Target, a HicA family toxin of a type II toxin-antitoxin system from an unclassified Parcubacteria group bacterium: MPRRFKNRRTEEIIAFLLAHGFRRSNTVGDDEIYTKPGWHLVCKVTLNQKSTPIGTMQQIKRCSGYSSREWIGWWKDKGYGE

Starting antibody Fv: VH: EVQLVESGGGLIQPGGSLRLSCAASGFTFSEYHMSWVRQAPGKGLEWVSVIYDDGDTYYADSVKGRFTISRDNSKNTLYLQMSSLRAEDTAVYYCARVYLNAFDYWGQGTMVTVSS VL: DIQMTQSPFTLSASVGDRVTITCRASQSIYKFLNWYQQKPGKAPKLLIYAADKLQSGVPSRFSGSESGTDFTLTISSLQPEDFATYYCQQRYGTSFTFGQGTKVEIK

The two are predicted to dock like this:
């Protein structure tokens, strides 16, 4: 079963953000805040998720400004799964 | 194969309205941001508007408040509703697919002429 | 907004020449600068994305590189079908911006 745009580990999400110009700007409890120069939204990533729920994945996607296909394509290219 | 086909261009008077359509095929339309890019005769490329796969929209300052981008994922179609048209809106309008901040596939364009 | 300064605006070259086109961004834009080719009466075609990655189906004589805010498109040996106008493009925030174009003409 393809993993597509759900059930991603925290490290897979962070890897995408770092590769696309985001940097960690703050940490609040179990959450890291990622920002990108010139971008008007920030991404909050909850640490230590073995399987991130689809609703949380959609929130992170929206704040990133990247499409579902851009996320999935990058993960596939990096070997994080189909 | 990816195909984008624009339609709806034509001759319109200043102040008029026109709706452009772009029929998409060969890819999962709902997973991509889509954009309109225009080119005035003899001039360079100018970005007009983008609609995200989640429906969020953004516009160039030159068209903000006059143009509305929209999409219908059930019909694999992108739209541009243009209002309060001006002579400087005269251009070929291209439909383009967005991938990694690039426009990786383009239609052949539809001509909009705004003239008295 | 990011300004894109593309140079030269016009370039005369012969088949076989090495051609270099430069695009300078007014601010740092990470790696996401793209290059397009456009022939008269045709839609633009993506050549290079993410500064240096070749789009599928594009001949290997095309390459892209970056140094700071300077981005370069190189055609290692110009072919007859390469006479066209070339545009750089980037995204900053919610906006996309094109350079003004470089027309490559036959000498």
């Amino acid at each position: 079963m393809p993993r597509r745009f759900k059930n991603r580990r925290t490290e897979e999400i962070i890897a995408f953000l770092l590769a696309h110009g985001f940097r960690r700007s703050n940490t609040v409890g179990d959450d890291e805040i990622y920002t990108k120069p010139g971008w008007h939204l920030v991404c909050k990533v909850t640490l230590n998720q073995k399987s991130t729920p689809i609703g949380t994945m959609q929130q992170i996607k929206r704040c990133s400004g990247y499409s579902s296909r851009e996320w999935i394509g990058w993960w596939k290219d990096k070997g994080y799964g189909e | 194969e990816v195909q984008l086909v624009e339609s709806g261009g034509g001759l319109i008077q200043p102040g008029g309205s026109l709706r452009l359509s772009c029929a998409a095929s060969g890819f999962t339309f709902s997973e991509y941001h889509m954009s309109w890019v225009r080119q005035a005769p003899g001039k360079g490329l100018e970005w007009v508007s983008v609609i995200y796969d989640d429906g969020d929209t953004y516009y160039a300052d030159s068209v903000k408040g006059r143009f509305t981008i929209s999409r219908d994922n059930s019909k694999n179609t992108l739209y541009l509703q243009m209002s309060s048209l001006r002579a400087e809106d005269t251009a070929v309008y291209y439909c383009a697919r967005v991938y990694l901040n690039a426009f990786d596939y383009w239609g052949q364009g539809t001509m909009v002429t705004v003239s008295s | 907004d990011i300004q894109m300064t593309q140079s030269p605006f016009t370039l005369s070259a012969s088949v076989g020449d090495r051609v270099t086109i430069t695009c300078r961004a007014s601010q740092s834009i990470y790696k996401f600068l793209n290059w397009y080719q456009q022939k008269p009466g045709k839609a633009p075609k993506l050549l290079i994305y993410a500064a240096d990655k070749l789009q599928s189906g594009v001949p290997s004589r095309f390459s892209g590189s970056e140094s700071g805010t300077d981005f370069t498109l190189t055609i290692s040996s110009l072919q007859p079908e390469d006479f066209a106008t070339y545009y750089c493009q980037q995204r900053y925030g919610t906006s996309f911006t094109f350079g003004q174009g470089t027309k490559v003409e036959i000498k």

The site combines helical target residues, including K61, R62 and S68 to E70, with loops carrying R4, K36 to H40 and G65 to S67. Numbering runs sequentially along each chain, with no antibody scheme applied. Antibody residues are marked VH or VL, and unmarked residues are the target's. All structures and outcomes here come from computational prediction, and none is measured. Each trial is made on the incumbent, the best design so far, and compared with it.

Trial 1 changes K to Y at position 31 of VL, in CDR-L1, and predicted binding is far weaker. The lysine has no steady contact with the target, yet with tyrosine there the complex cannot be modelled reliably. The contacts do not explain this.

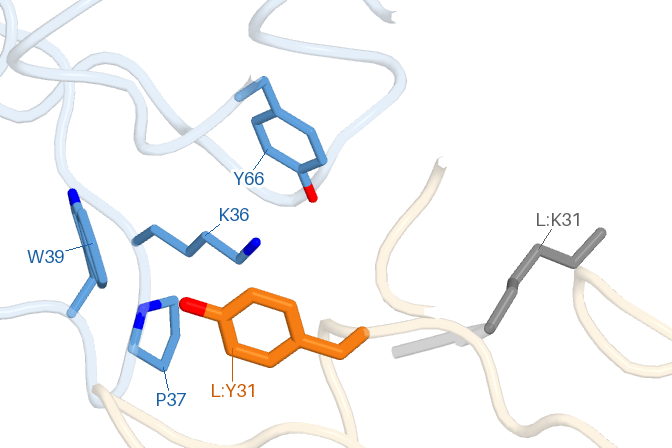
VL K to Y at position 31, laid onto the earlier design's pose near target K36, P37, W39 and Y66, with the old side chain gray, the new one orange and the target's residues blue. Only one of the repeated predictions is pictured each time, with dashes for its possible hydrogen bonds; a bond that most other predictions lack is treated as absent in the text.

Trial 2, T to S at position 94 of VL, strengthens predicted binding. This CDR-L3 residue rests against W39 before and after, while VH Y58 gains contact with W39 and VH H33 with Y66. Removing a methyl group may let the neighboring loops settle closer around the tryptophan. This variant becomes the incumbent.

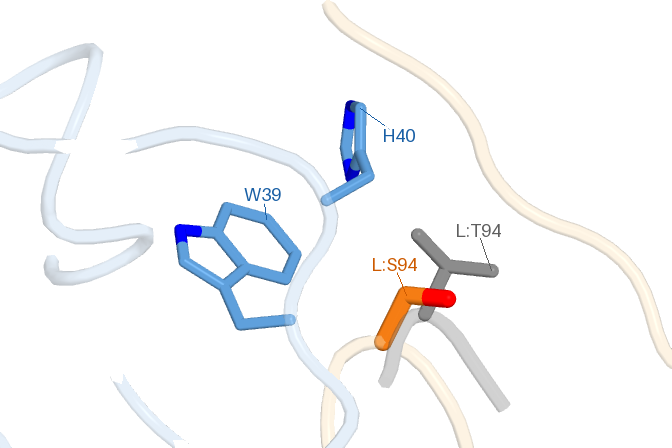
VL T to S at position 94, with target W39 and H40.

In trial 3, D to N at position 53 of VH makes predicted binding much weaker. The CDR-H2 aspartate forms a salt bridge with K61, lies against S67 and hydrogen bonds to both the backbone and side chain of S68. The variant has no dependable placement on the target. Since asparagine is nearly the same size, the charge and the two accepting oxygens are probably what matter.

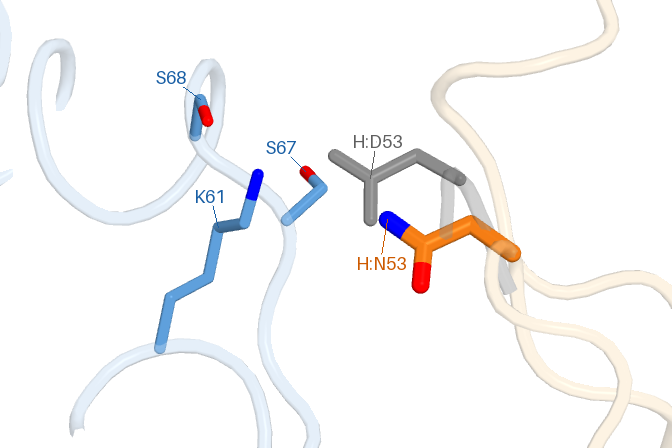
VL's partner chain VH, with D to N at position 53, beside target K61, S67 and S68.

Trial 4 repeats K to Y at position 31 of VL, now alongside VL S94, and predicted binding is again far weaker. The lysine still lacks a lasting contact, and the variant's binding mode is again uncertain. The result holds in two backgrounds, though its cause is unclear.

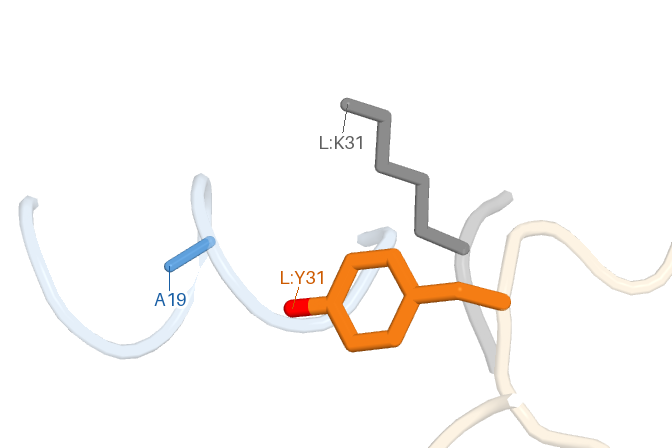
VL K to Y at position 31, with target A19.

Trial 5 changes Y to F at position 92 of VL and leaves predicted binding about the same. Either ring sits against P37 and G38, suggesting that this CDR-L3 contact has little use for the hydroxyl. The incumbent keeps its tyrosine.

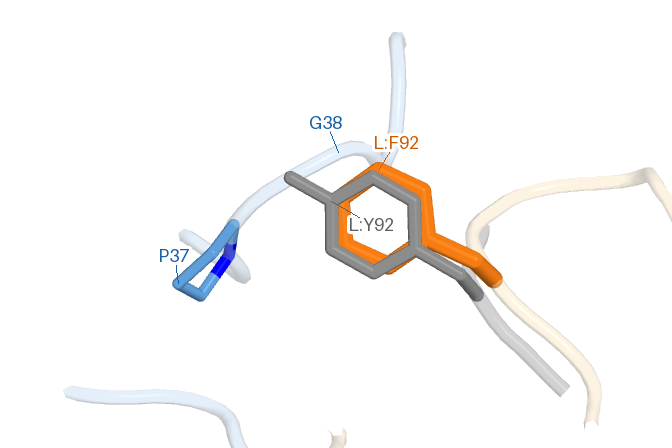
VL Y to F at position 92, with target P37 and G38.

With Y to S at position 99 of VH, in trial 6, predicted binding is much weaker. The CDR-H3 tyrosine lies against R69 and E70, and with serine no trustworthy complex emerges. A broad ring can cover the long side chains of these helical residues, and serine is probably too small to do so.

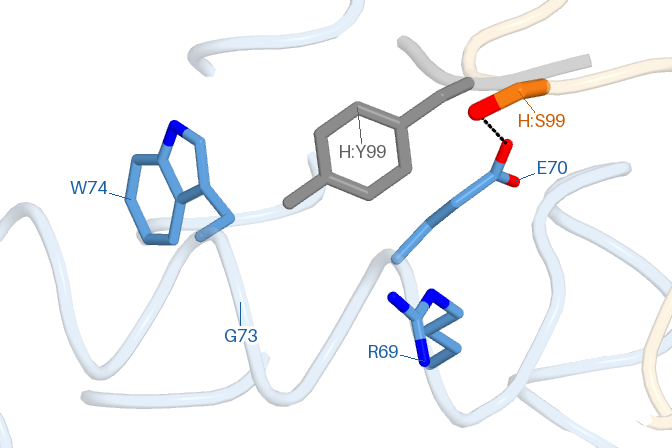
VH Y to S at position 99, with target R69, E70, G73 and W74.

Trial 7, E to D at position 31 of VH, gives weaker predicted binding. The CDR-H1 glutamate lies along R69 and forms a salt bridge with it, while its backbone hydrogen bonds to S67 and the backbone of R69. Aspartate retains only the salt bridge. The shorter side chain may reach the arginine only by drawing the loop out of position.

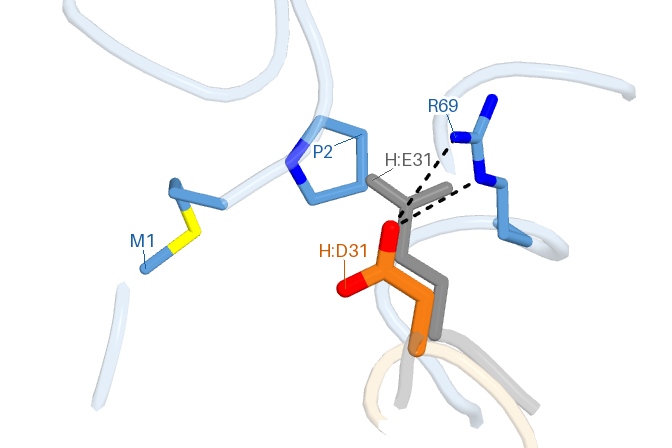
VH E to D at position 31, with target M1, P2 and R69.

Trial 8 changes H to L at position 33 of VH, and predicted binding weakens sharply. This CDR-H1 histidine hydrogen bonds to the backbone at G65 and S67 and nestles against Y66 and S67. The leucine variant cannot be placed with confidence. Its side chain forms no hydrogen bonds, so it would likely leave those backbone groups without a partner.

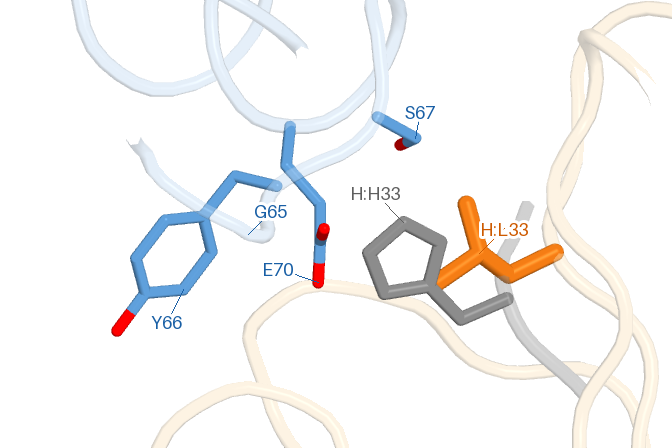
VH H to L at position 33, with target G65, Y66, S67 and E70.

In trial 9, S to Y at position 94 of VL weakens predicted binding. Serine sits against W39, whereas the much larger tyrosine only grazes W39 and H40. With serine also preferred to threonine, the likely reading is that there is little room here.

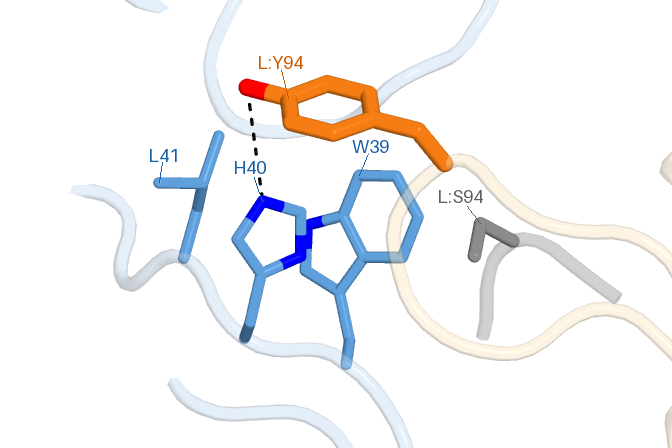
VL S to Y at position 94, with target W39, H40 and L41.

Trial 10, S to P at position 95 of VL, leaves predicted binding far weaker. The serine has no consistent target contact, but the proline variant yields no reliable arrangement. Proline restricts the backbone and removes an amide hydrogen, so it may distort CDR-L3, although the contacts cannot confirm that.

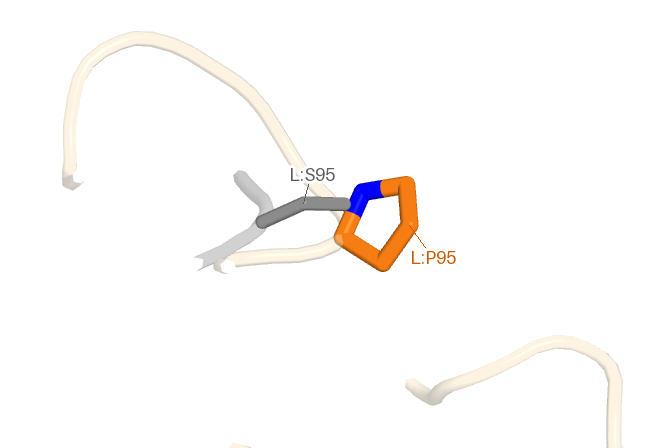
VL S to P at position 95, with no target residue close enough to be drawn.

Trial 11 changes Y to T at position 30 of VL, and predicted binding is stronger. In the incumbent, this CDR-L1 tyrosine touches only G21, having lost the starting design's contacts with A19 and H20. Threonine makes no steady contact at all. The ring appears dispensable, but the contacts do not account for the gain. The mutation joins VL S94 in the new incumbent.

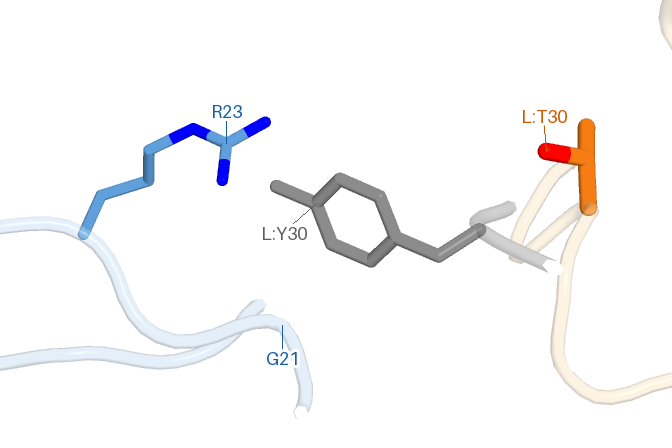
VL Y to T at position 30, with target G21 and R23.

In trial 12, Y to H at position 52 of VH makes predicted binding much stronger. Both rings lie against W39 and G65, so the contact changes are outside this CDR-H2 position. VH E31 gains a salt bridge with R4 and contact with S68, and VH D54 comes against R62. VH N101 loses its hydrogen bond and packing with Y66, and VL R91 loses a hydrogen bond to the G65 backbone. The smaller ring may let the antibody reseat toward the target's arginines. This variant takes over as the incumbent.

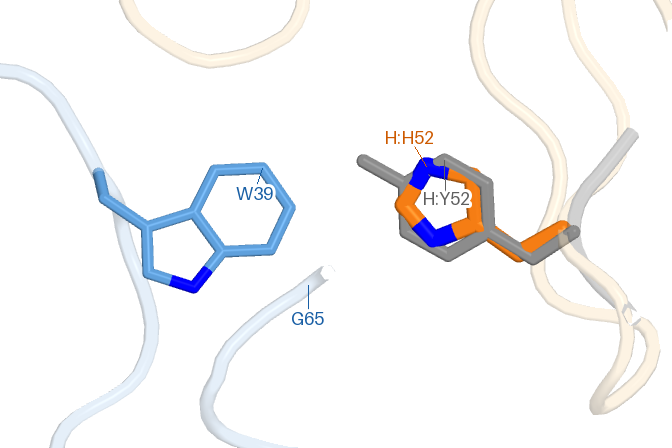
VH Y to H at position 52, with target W39 and G65.

Trial 13, Y to E at position 32 of VH, leaves predicted binding essentially unchanged. The CDR-H1 glutamate keeps the tyrosine's contact with R69 and adds a salt bridge to it. VH D104 also pairs with R69, and VH L100 meets Y66. However, VH E31 loses its salt bridge and packing with R69, which now lies near the like charge of VH R97. The arginine seems to trade partners for no net gain, and the incumbent stays.

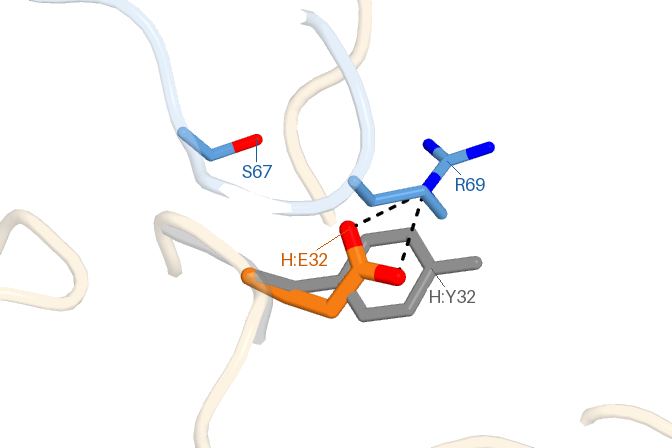
VH Y to E at position 32, with target S67 and R69.

Trial 14 changes Y to N at position 58 of VH, and predicted binding is far weaker. The CDR-H2 tyrosine lies against W39 and H40 and hydrogen bonds to H40, while asparagine merely brushes H40. VH E31 loses its contact with S68 and its backbone bond to R69, and VH H33 leaves Y66. New contacts from VH D56 to R62, VH L100 to Y66 and VL R91 to W39 do not compensate. The large ring probably steadies the whole interface.

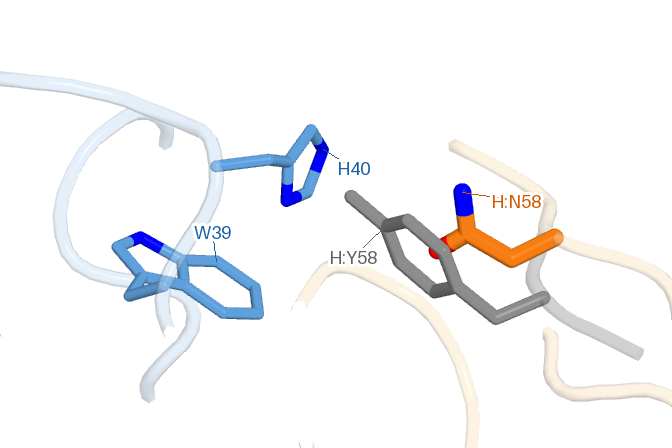
VH Y to N at position 58, with target W39 and H40.

With E to L at position 31 of VH, in trial 15, predicted binding is weaker. Leucine preserves both backbone hydrogen bonds and the packing with R69, but gives up the salt bridges to R4 and R69 and the contact with S68. VH H33 also loses Y66. Taken with the aspartate result, this suggests that the position needs both length and negative charge.

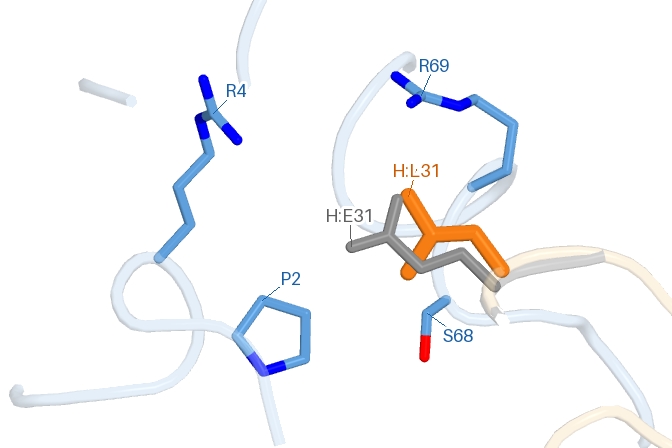
VH E to L at position 31, with target P2, R4, S68 and R69.

Trial 16, G to I at position 93 of VL, weakens predicted binding. The CDR-L3 glycine scarcely reaches G38 and W39, whereas isoleucine presses against G38 and H40 and makes a backbone hydrogen bond with G38. VL R91 also gains contact with W39. Yet VH Y58 loses W39, VH H33 loses Y66 and VL Y92 loses P37, so the added bulk seems to displace more useful contacts.

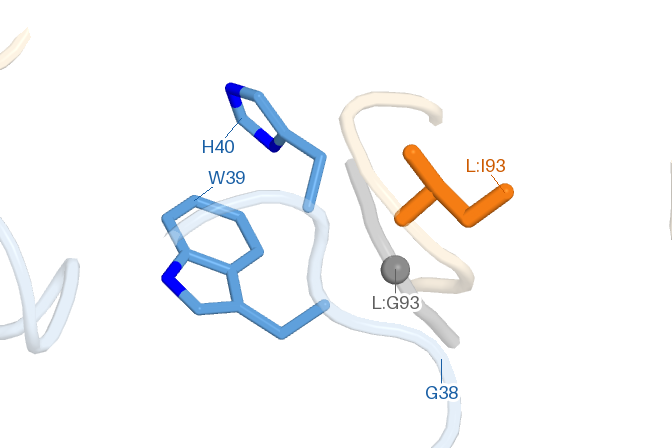
VL G to I at position 93, with target G38, W39 and H40.

The best design is the incumbent from trial 12, carrying Y to H at position 52 of VH, Y to T at position 30 of VL and T to S at position 94 of VL. Its predicted binding is far stronger than the starting design's, and its interface is modelled with confidence.

Final design: VH: EVQLVESGGGLIQPGGSLRLSCAASGFTFSEYHMSWVRQAPGKGLEWVSVIHDDGDTYYADSVKGRFTISRDNSKNTLYLQMSSLRAEDTAVYYCARVYLNAFDYWGQGTMVTVSS VL: DIQMTQSPFTLSASVGDRVTITCRASQSITKFLNWYQQKPGKAPKLLIYAADKLQSGVPSRFSGSESGTDFTLTISSLQPEDFATYYCQQRYGSSFTFGQGTKVEIK

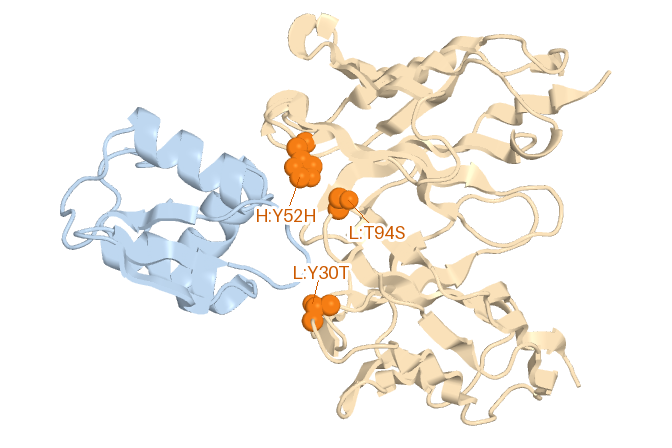
The whole final complex, with the target pale blue, the antibody pale orange and the side chains that differ from the start as orange spheres.

The predictions favor an interface carried mainly by VH, with acidic side chains facing the target's basic residues. Glutamate at VH 31 spans R4 and R69, and aspartate at VH 53 joins K61 to S68. VH D56 pairs with R62, though it is untested. Histidine suits VH 33, where it bonds to the G65 and S67 backbone, and is strongly preferred to tyrosine at VH 52. Large rings are favored at VH 58, against W39 and H40, and at VH 99, against R69 and E70.

In VL, the predictions favor compact residues: T30, G93 and S94, with either tyrosine or phenylalanine at 92. They argue against shortening or neutralizing VH E31, neutralizing VH D53, putting leucine at VH 33, replacing VH Y58 or Y99 with small polar residues, and adding bulk at VL 93 or 94. Tyrosine at VL 31 and proline at VL 95 are also disfavored, even though the residues they replace make no steady contact with the target.